Designing a minibinder against excinuclease ABC subunit A

How does a small protein grip a surface that is part charged, part polar and part greasy? This site on excinuclease ABC subunit A, from Gammaproteobacteria, offers a lysine-bearing strand next to a loop with exposed nonpolar side chains. Covering such a surface displaces water, so the polar groups that get buried need new partners.

The target sequence is: MKAISLACAAATLMCCAISAQARDDIQDYSIAEALATENAKNILGDNIKFYFGAQKHGPVSKRFGEFGSNKKTNGVGKSDRQACEWVFLSALKSLRDRAEKEGGNAVVNIRSNYRGSTTTSTDTFKCGSGALMSGVALLGDVVELK

The starting binder, 76 residues long, is: SEEIKQRLVELMKKLMKVEDPDFDPEDFEGGDEDIYNSTFNALANSPEHVEKLIEKAKNGDPEDLEFLEEFLKSLQ

Predicted complex (target, then binder):
């Protein structure tokens, strides 16, 4: 009966080898650290407020809809953190621009939708880094807060 | 060598599309000058990046790999 166990182990190794070719390393990075940069202040301004996941915000007076932002940036010759922080700010800028266009003053319930996988965090964002690019995908609800 | 700079940037954009076929080029943040300068510096100073770029180029057009190899030779 021990030969069956070896055959199962071999099949398992082949399945793992097939799936091990992913090139995109998805990591969590600090929202607070990314937003504290001088780059963040210059890119985002202060006229639209951002609230991630279940972060507390004031009462909502109007909802304009759910909007997404998918961004990629050059990762060549940069650390994954540098590229990821910059592209996260770019994705937030896109949500800020949409909020302004809709007439809102905030984006709430901001969450990751990287590669179609929706995840929520109050303190981290997900960024996928390949050999050449880093990317962030966000969803958020554009609202007017009282 | 503006032609060589443009050719390298075009190669890099092609390889980026291979890395993520679904990304929309309008979602790309950054300009051609950044791509060129960072790639040049990485190829000149990082054997790891050289290895990664050669590996990616091997799976593409033979002319692209030939260009990349000649470019690397010119950096020595």
């Amino acid at each position: 009966m021990k030969a069956i166990s070896l055959a199962c182990a071999a099949a398992t190794l082949m399945c793992c080898a097939i799936s091990a070719q992913a090139r995109d390393d998805i990591q969590d990075y600090s929202i607070a650290e990314a937003l504290a940069t001088e780059n963040a202040k210059n890119i985002l301004g202060d006229n639209i407020k951002f609230y991630f996941g279940a972060q507390k915000h004031g009462p909502v007076s109007k909802r304009f809809g759910e909007f997404g932002s998918n961004k990629k940036t050059n990762g060549v010759g940069k650390s994954d953190r540098q590229a990821c922080e910059w592209v996260f700010l770019s994705a937030l800028k896109s949500l800020r621009d949409r909020a302004e266009k809709e007439g809102g003053n905030a984006v709430v319930n901001i969450r990751s939708n990287y590669r179609g996988s929706t995840t929520t965090s109050t303190d981290t964002f997900k960024c996928g880094s390949g050999a050449l690019m880093s990317g962030v995908a966000l969803l958020g609800d554009v609202v007017e807060l009282k | 060598s503006e032609e060589i700079k443009q050719r390298l940037v075009e190669l890099m954009k092609k390889l980026m599309k291979v890395e993520d076929p679904d990304f929309d080029p309008e979602d790309f943040e950054g300009g051609d000058e950044d791509i060129y300068n960072s790639t040049f510096n990485a190829l000149a100073n990082s054997p790891e990046h050289v290895e990664k770029l050669i590996e990616k180029a091997k799976n593409g057009d033979p002319e692209d790999l030939e260009f990349l190899e000649e470019f690397l030779k010119s950096l020595q």

Each trial modifies the running best and is compared with it. Substituted residues always belong to the binder, and the partners they contact to the target. All structures and binding effects here are computed, and only experiments could confirm them.

1. Tyrosine goes in place of Asp34, which hydrogen-bonds to the target's Asn74 and forms a salt bridge with Lys78. Asparagine goes in place of Lys56, which rests against Ala131 and Leu132. Does the variant show enhanced predicted affinity? No, it is greatly diminished. Tyr34 hydrogen-bonds to Lys78 but loses the charge pairing and the bond to Asn74, while Asn56 only grazes Ala131. Either loss could be responsible.

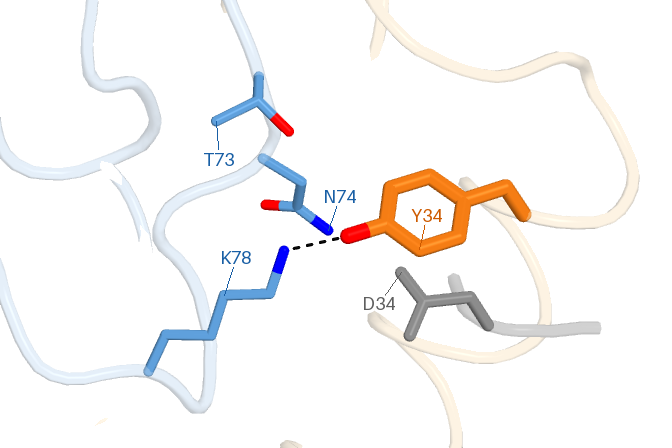
Tyrosine in place of Asp34 near the target's Thr73, Asn74 and Lys78, with the old side chain gray, the new one orange and target residues blue. Here and below, any dashes link polar atoms that lie close in one sampled model; the text counts only contacts that most of the models share.

2. Next come phenylalanine in place of Asp20, a salt-bridge partner of the target's Lys72, and methionine in place of Ile35, which brushes Asn74. Is it true that these would impair recognition? True, predicted recognition falls sharply. The variant cannot be placed reliably on the target, so its contacts are unknown. Phenylalanine cannot balance a lysine's charge, which may be part of the cost.

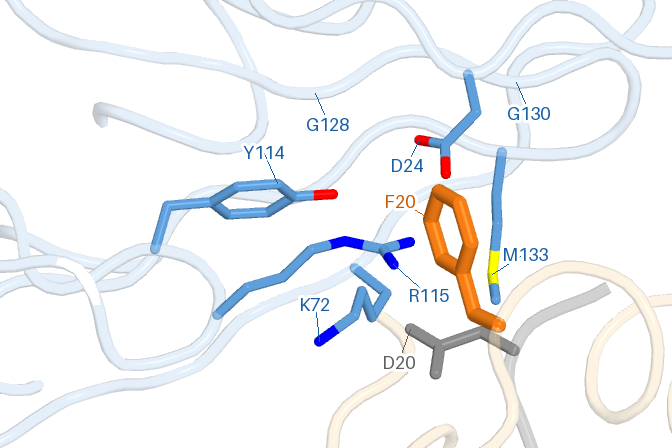
Phenylalanine in place of Asp20, with target residues including Lys72, Arg115 and Met133.

3. This trial puts alanine in place of Ile4, which has no lasting target contact, and glycine in place of Asp27, which lies against Asn70 and makes a backbone hydrogen bond with Lys72. Is the variant predicted to bind more strongly? No, it appears to bind far more weakly, and no dependable binding position emerges. Glycine may loosen the loop that pairs with the target's strand, and alanine may weaken the binder's first helix.

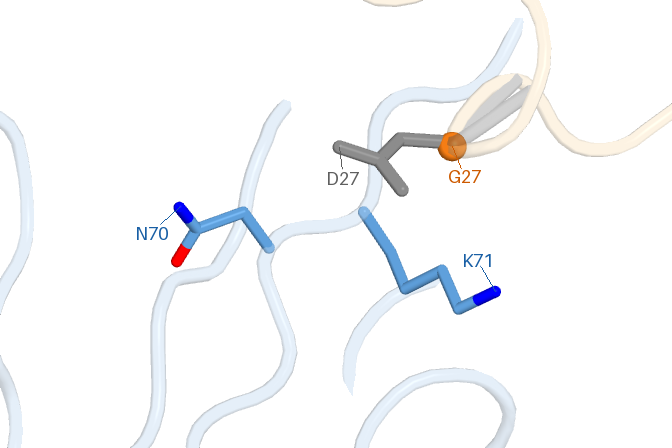
Glycine in place of Asp27, beside the target's Asn70 and Lys71.

4. What happens with arginine in place of Glu26, which skims the target's Lys71, and threonine in place of Ser38, which hydrogen-bonds to Asn74 and the backbone of Val76? Predicted affinity drops steeply. Arg26 finds no stable partner. Thr38 keeps the Asn74 bond and leans on Val76, but loses the bond to its backbone. The extra methyl group may crowd this spot, and arginine may be unwelcome near lysines.

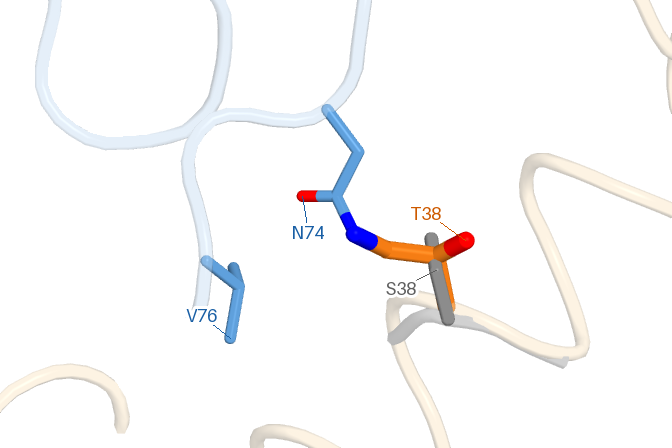
Threonine in place of Ser38 by the target's Asn74 and Val76, with the old binder overlaid on the new pose.

5. Here we have lysine in place of Phe23, which sits against the target's Lys72 and Met133, and isoleucine in place of Leu53, which grazes Leu132. Is predicted affinity enhanced? No, it is diminished. Lys23 hydrogen-bonds to Asn70 and still touches Lys72 but leaves Met133, while Ile53 skims Val76 and Leu132. The binder's Asp27 and Glu29 both lose their backbone bonds to Lys72, suggesting that the ring helps hold their loop in position.

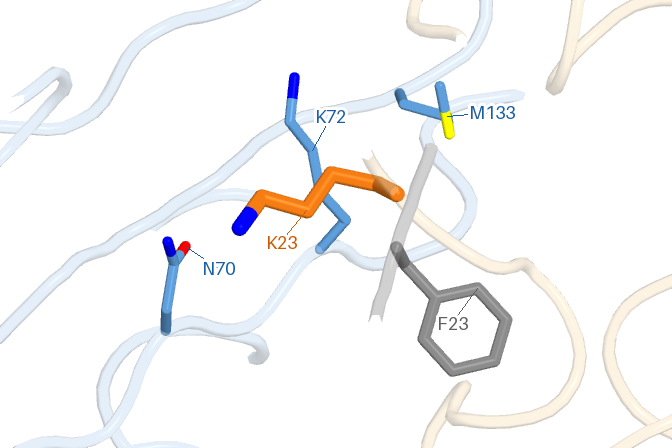
Lysine in place of Phe23, with the target's Asn70, Lys72 and Met133.

6. The binder's Glu19 lies along the target's Gly130 to Leu132 and hydrogen-bonds to the backbone of Ala131, Leu132 and Met133. Would aspartate in place of Glu19, with arginine in place of Asp34, the partner of Asn74 and Lys78, impair recognition? Yes, severely, according to the prediction. The binder shifts, Asp19 keeps only the Ala131 bond from that set and adds a backbone bond to the target's Asp24, and Arg34 holds nothing steadily. Shorter reach and repulsion from Lys78 are both plausible causes.

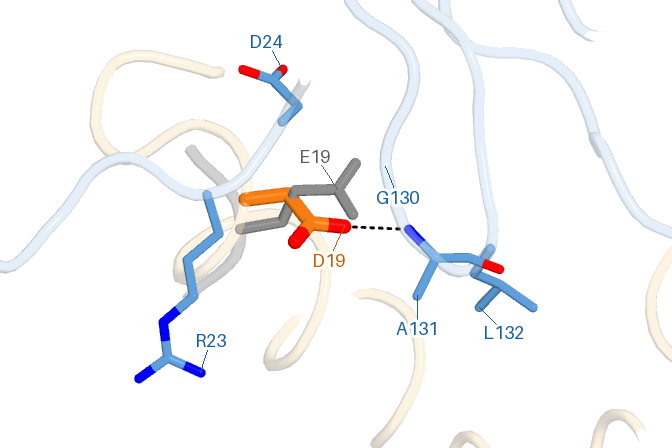
Aspartate in place of Glu19 near the target's Asp24, Gly130, Ala131 and Leu132, with the old binder overlaid on the new pose.

7. The binder's Leu15 and Leu53 each lightly touch the target's Leu132. With histidine in place of Leu15 and methionine in place of Leu53, is binding predicted to be stronger? No, it appears much weaker, and the position of the binder becomes uncertain. Such light contacts hardly explain this, though the leucines may also support the binder's own fold.

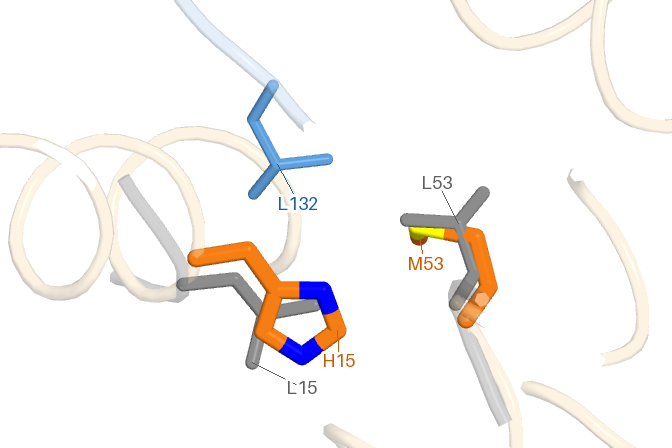
Histidine in place of Leu15 and methionine in place of Leu53 around the target's Leu132, with the variant overlaid on the earlier design's pose.

8. Neither Ser46 nor Phe71 of the binder has a persistent target contact. What do aspartate in place of Ser46 and tyrosine in place of Phe71 do to predicted affinity? They raise it, and both are carried into a new running best. Neither new residue engages the target. Elsewhere, the binder's Leu53 settles against Leu132, and Glu29 loses a hydrogen bond to Ser90. The contacts offer no clear explanation, so the benefit may be indirect.

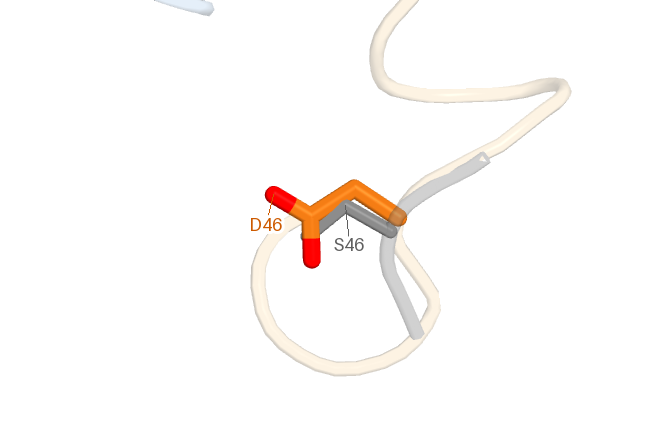
Aspartate in place of Ser46, with no target residue close enough to draw.

9. Now glutamine goes in place of Glu19, which bonds to the backbone of the target's Ala131 to Met133, and glutamate in place of Phe23, which covers Lys72 and Met133. Does predicted affinity improve on the running best? No, it falls a long way, with no trustworthy model of the complex. Glutamine has glutamate's length but is a weaker hydrogen-bond acceptor, and a charge at position 23 probably suits the neighboring methionine poorly.

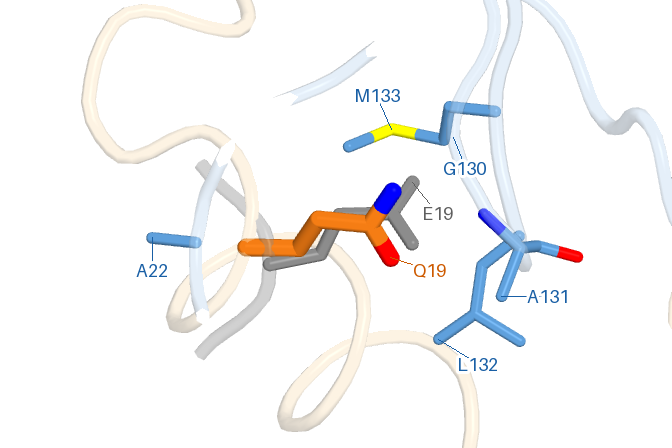
Glutamine in place of Glu19 by the target's Gly130 to Met133, with the variant overlaid on the earlier design's pose.

10. Take methionine in place of Phe23, again the contact for Lys72 and Met133, and asparagine in place of Ile35, which now rests on the target's Asn74. Would these impair recognition? Yes, the predicted loss is large. Met23 keeps both partners, but Asn35 only brushes Asn74, and the binder's Asp34 loses its hold on Asn74 and Lys78. Ile35 may help position its acidic neighbor, although the methionine could share the blame.

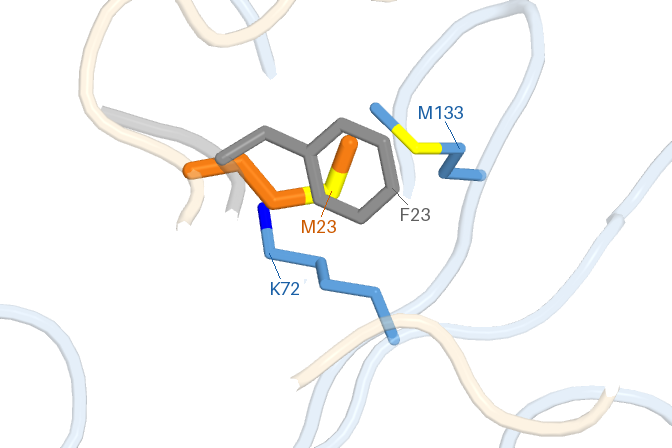
Methionine in place of Phe23, next to the target's Lys72 and Met133.

11. This variant has tyrosine in place of Phe40, which makes no regular target contact, and isoleucine in place of Lys56, which now only skims Ala131 and Leu132. Is it predicted to bind more strongly? Yes, and it becomes the running best with both substitutions. Tyr40 stays off the target, while Ile56 nestles against Leu132. A nonpolar side chain plausibly suits that leucine better than lysine or the earlier asparagine, though tyrosine's share is unknown.

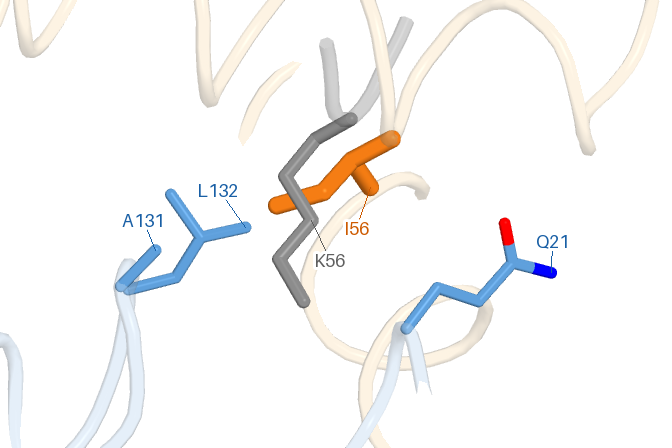
Isoleucine in place of Lys56, with the target's Gln21, Ala131 and Leu132.

12. What is the effect of valine in place of Leu15, which grazes the target's Leu132, and aspartate in place of Glu19, which now bonds to the backbone of Ala131 and Leu132? Predicted affinity is much lower. Both new residues touch Leu132, but Asp19 makes neither hydrogen bond. Being one carbon shorter than glutamate, it probably struggles to reach.

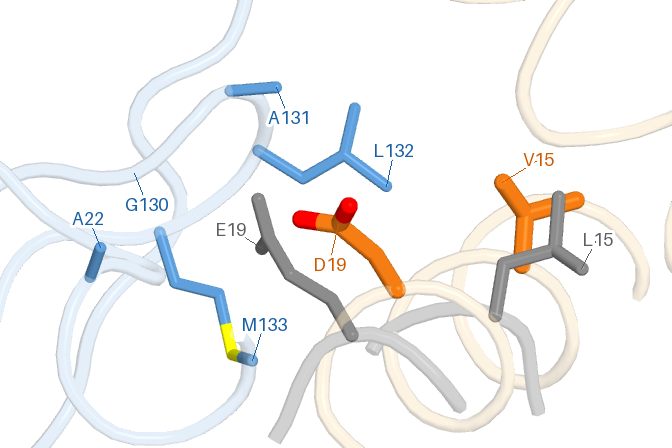
Aspartate in place of Glu19 and valine in place of Leu15, near the target's Gly130 to Met133.

13. Glycine goes in place of Asp27, which meets the target's Asn70 and the backbone of Lys72, and aspartate in place of Phe28, which lies over Thr73 and Asn74. Is predicted affinity enhanced? No, it is heavily diminished. The binder moves, Gly27 lets go, and Asp28 trades the ring's packing for a backbone hydrogen bond to Lys71. The binder's Glu29 also loses its salt bridge to that lysine. A floppier loop without its aromatic anchor likely fits the strand poorly.

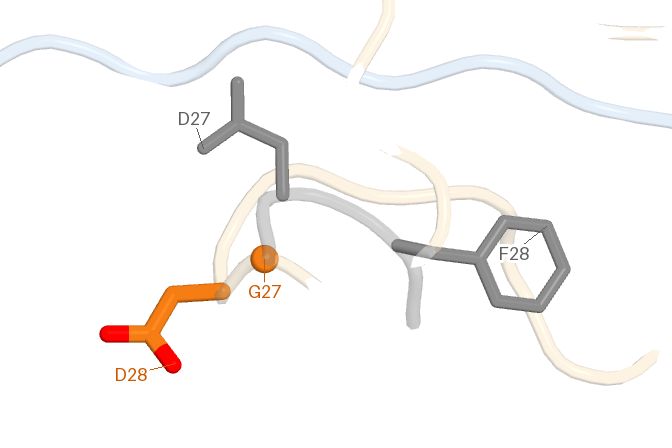
Aspartate in place of Phe28 and glycine in place of Asp27, with the old binder overlaid on the new pose and no target residue close enough to draw.

14. The binder's Glu29 pairs with the charge of the target's Lys71, touches Trp86 and Ser90, and bonds through its backbone to Lys72 and Thr73. Would aspartate in place of Glu29, plus glutamate in place of Asp34, the partner of Asn74 and Lys78, impair recognition? No, predicted recognition stays about level, and the running best is unchanged. Asp29 gives up Lys71 and Trp86 but keeps the backbone bonds and hydrogen-bonds to Ser90. Glu34 retains both partners, suggesting that charge matters more than length there.

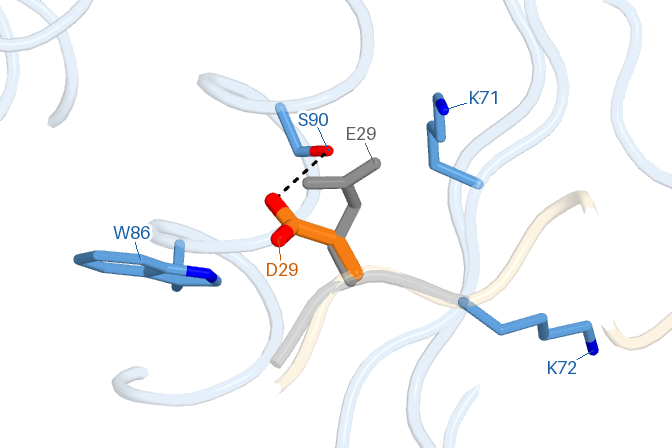
Aspartate in place of Glu29, among the target's Lys71, Lys72, Trp86 and Ser90.

15. Consider aspartate in place of Glu19, which grips the backbone of the target's Ala131 and Leu132, with lysine in place of Glu29, the salt-bridge partner of Lys71. Is stronger binding predicted? No, it appears far weaker. Asp19 merely brushes Ala22, Ala131 and Leu132. Lys29 preserves the backbone bonds but brings a positive charge close to Lys71. Repulsion may contribute, but every variant with Asp19 fares badly, so lysine's own cost is unclear.

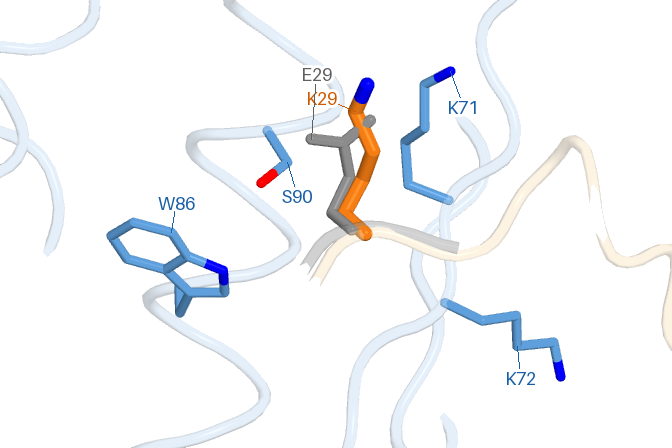
Lysine in place of Glu29, among the target's Lys71, Lys72, Trp86 and Ser90.

16. The binder's His49 rests on the target's Val76, while Lys52 has no settled contact. What do phenylalanine in place of His49 and tyrosine in place of Lys52 do to predicted affinity? They raise it, and both join the running best. Phe49 spans Val76 and Leu132, and Tyr52 covers Ala131, as the binder's Glu19 withdraws from Gly130 and Ala131. The rings probably shield more of this nonpolar patch from water, though their contributions cannot be separated.

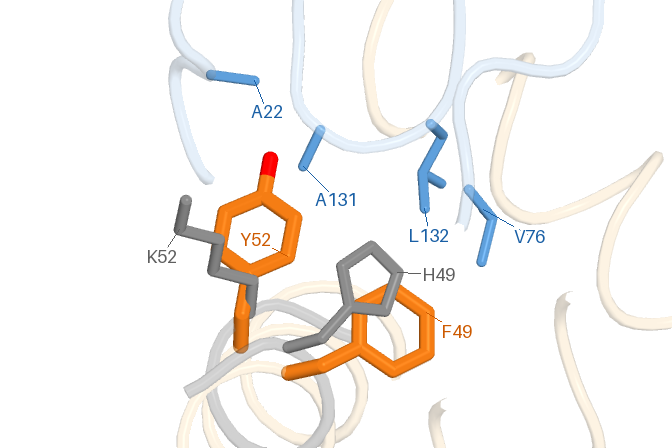
Phenylalanine in place of His49 and tyrosine in place of Lys52, with the target's Ala22, Val76, Ala131 and Leu132.

The best design overall carries Tyr40, Asp46, Phe49, Tyr52, Ile56 and Tyr71. It has a confidently modelled interface and is predicted to bind far better than the start.

Its sequence is: SEEIKQRLVELMKKLMKVEDPDFDPEDFEGGDEDIYNSTYNALANDPEFVEYLIEIAKNGDPEDLEFLEEYLKSLQ

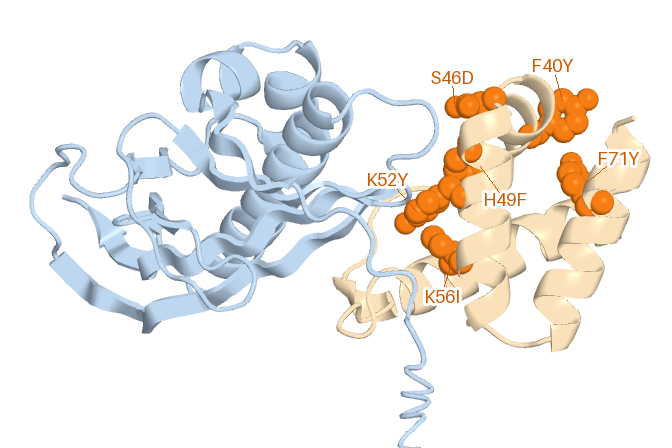
The final complex, with the target pale blue, the binder pale orange and side chains that differ from the start as orange spheres.

So what does this target want? Since substitutions come in pairs, lessons about single positions are inferences. The predictions favor nonpolar cover for the target's Val76, Ala131, Leu132 and Met133. The binder supplies it through Met12, Met16, Phe23 and Leu53, with aromatic rings at 49 and 52, and isoleucine is preferred at 56. Glutamate at 19 appears to have the reach and charge needed for the backbone at the target's Leu132.

Along the target's strand, the predictions favor a binder loop whose Asp27 and Glu29 bond to the backbone of Lys72, with Phe28 lying over Thr73 and Asn74. Binder acids should face the positive charges: position 20 toward Lys72 and Arg115, 22 toward Arg115, 29 toward Lys71, and 34 toward Lys78. Either acid seems acceptable at 29 and 34. Near the target's Asn74, the binder does best with isoleucine at 35 and a small serine at 38.

The predictions argue against shortening or neutralizing the binder's Glu19, putting glycine at 27, replacing the rings at 23 and 28 or the leucines at 15 and 53, and turning neutral or positive side chains toward the target's lysines where acids now sit.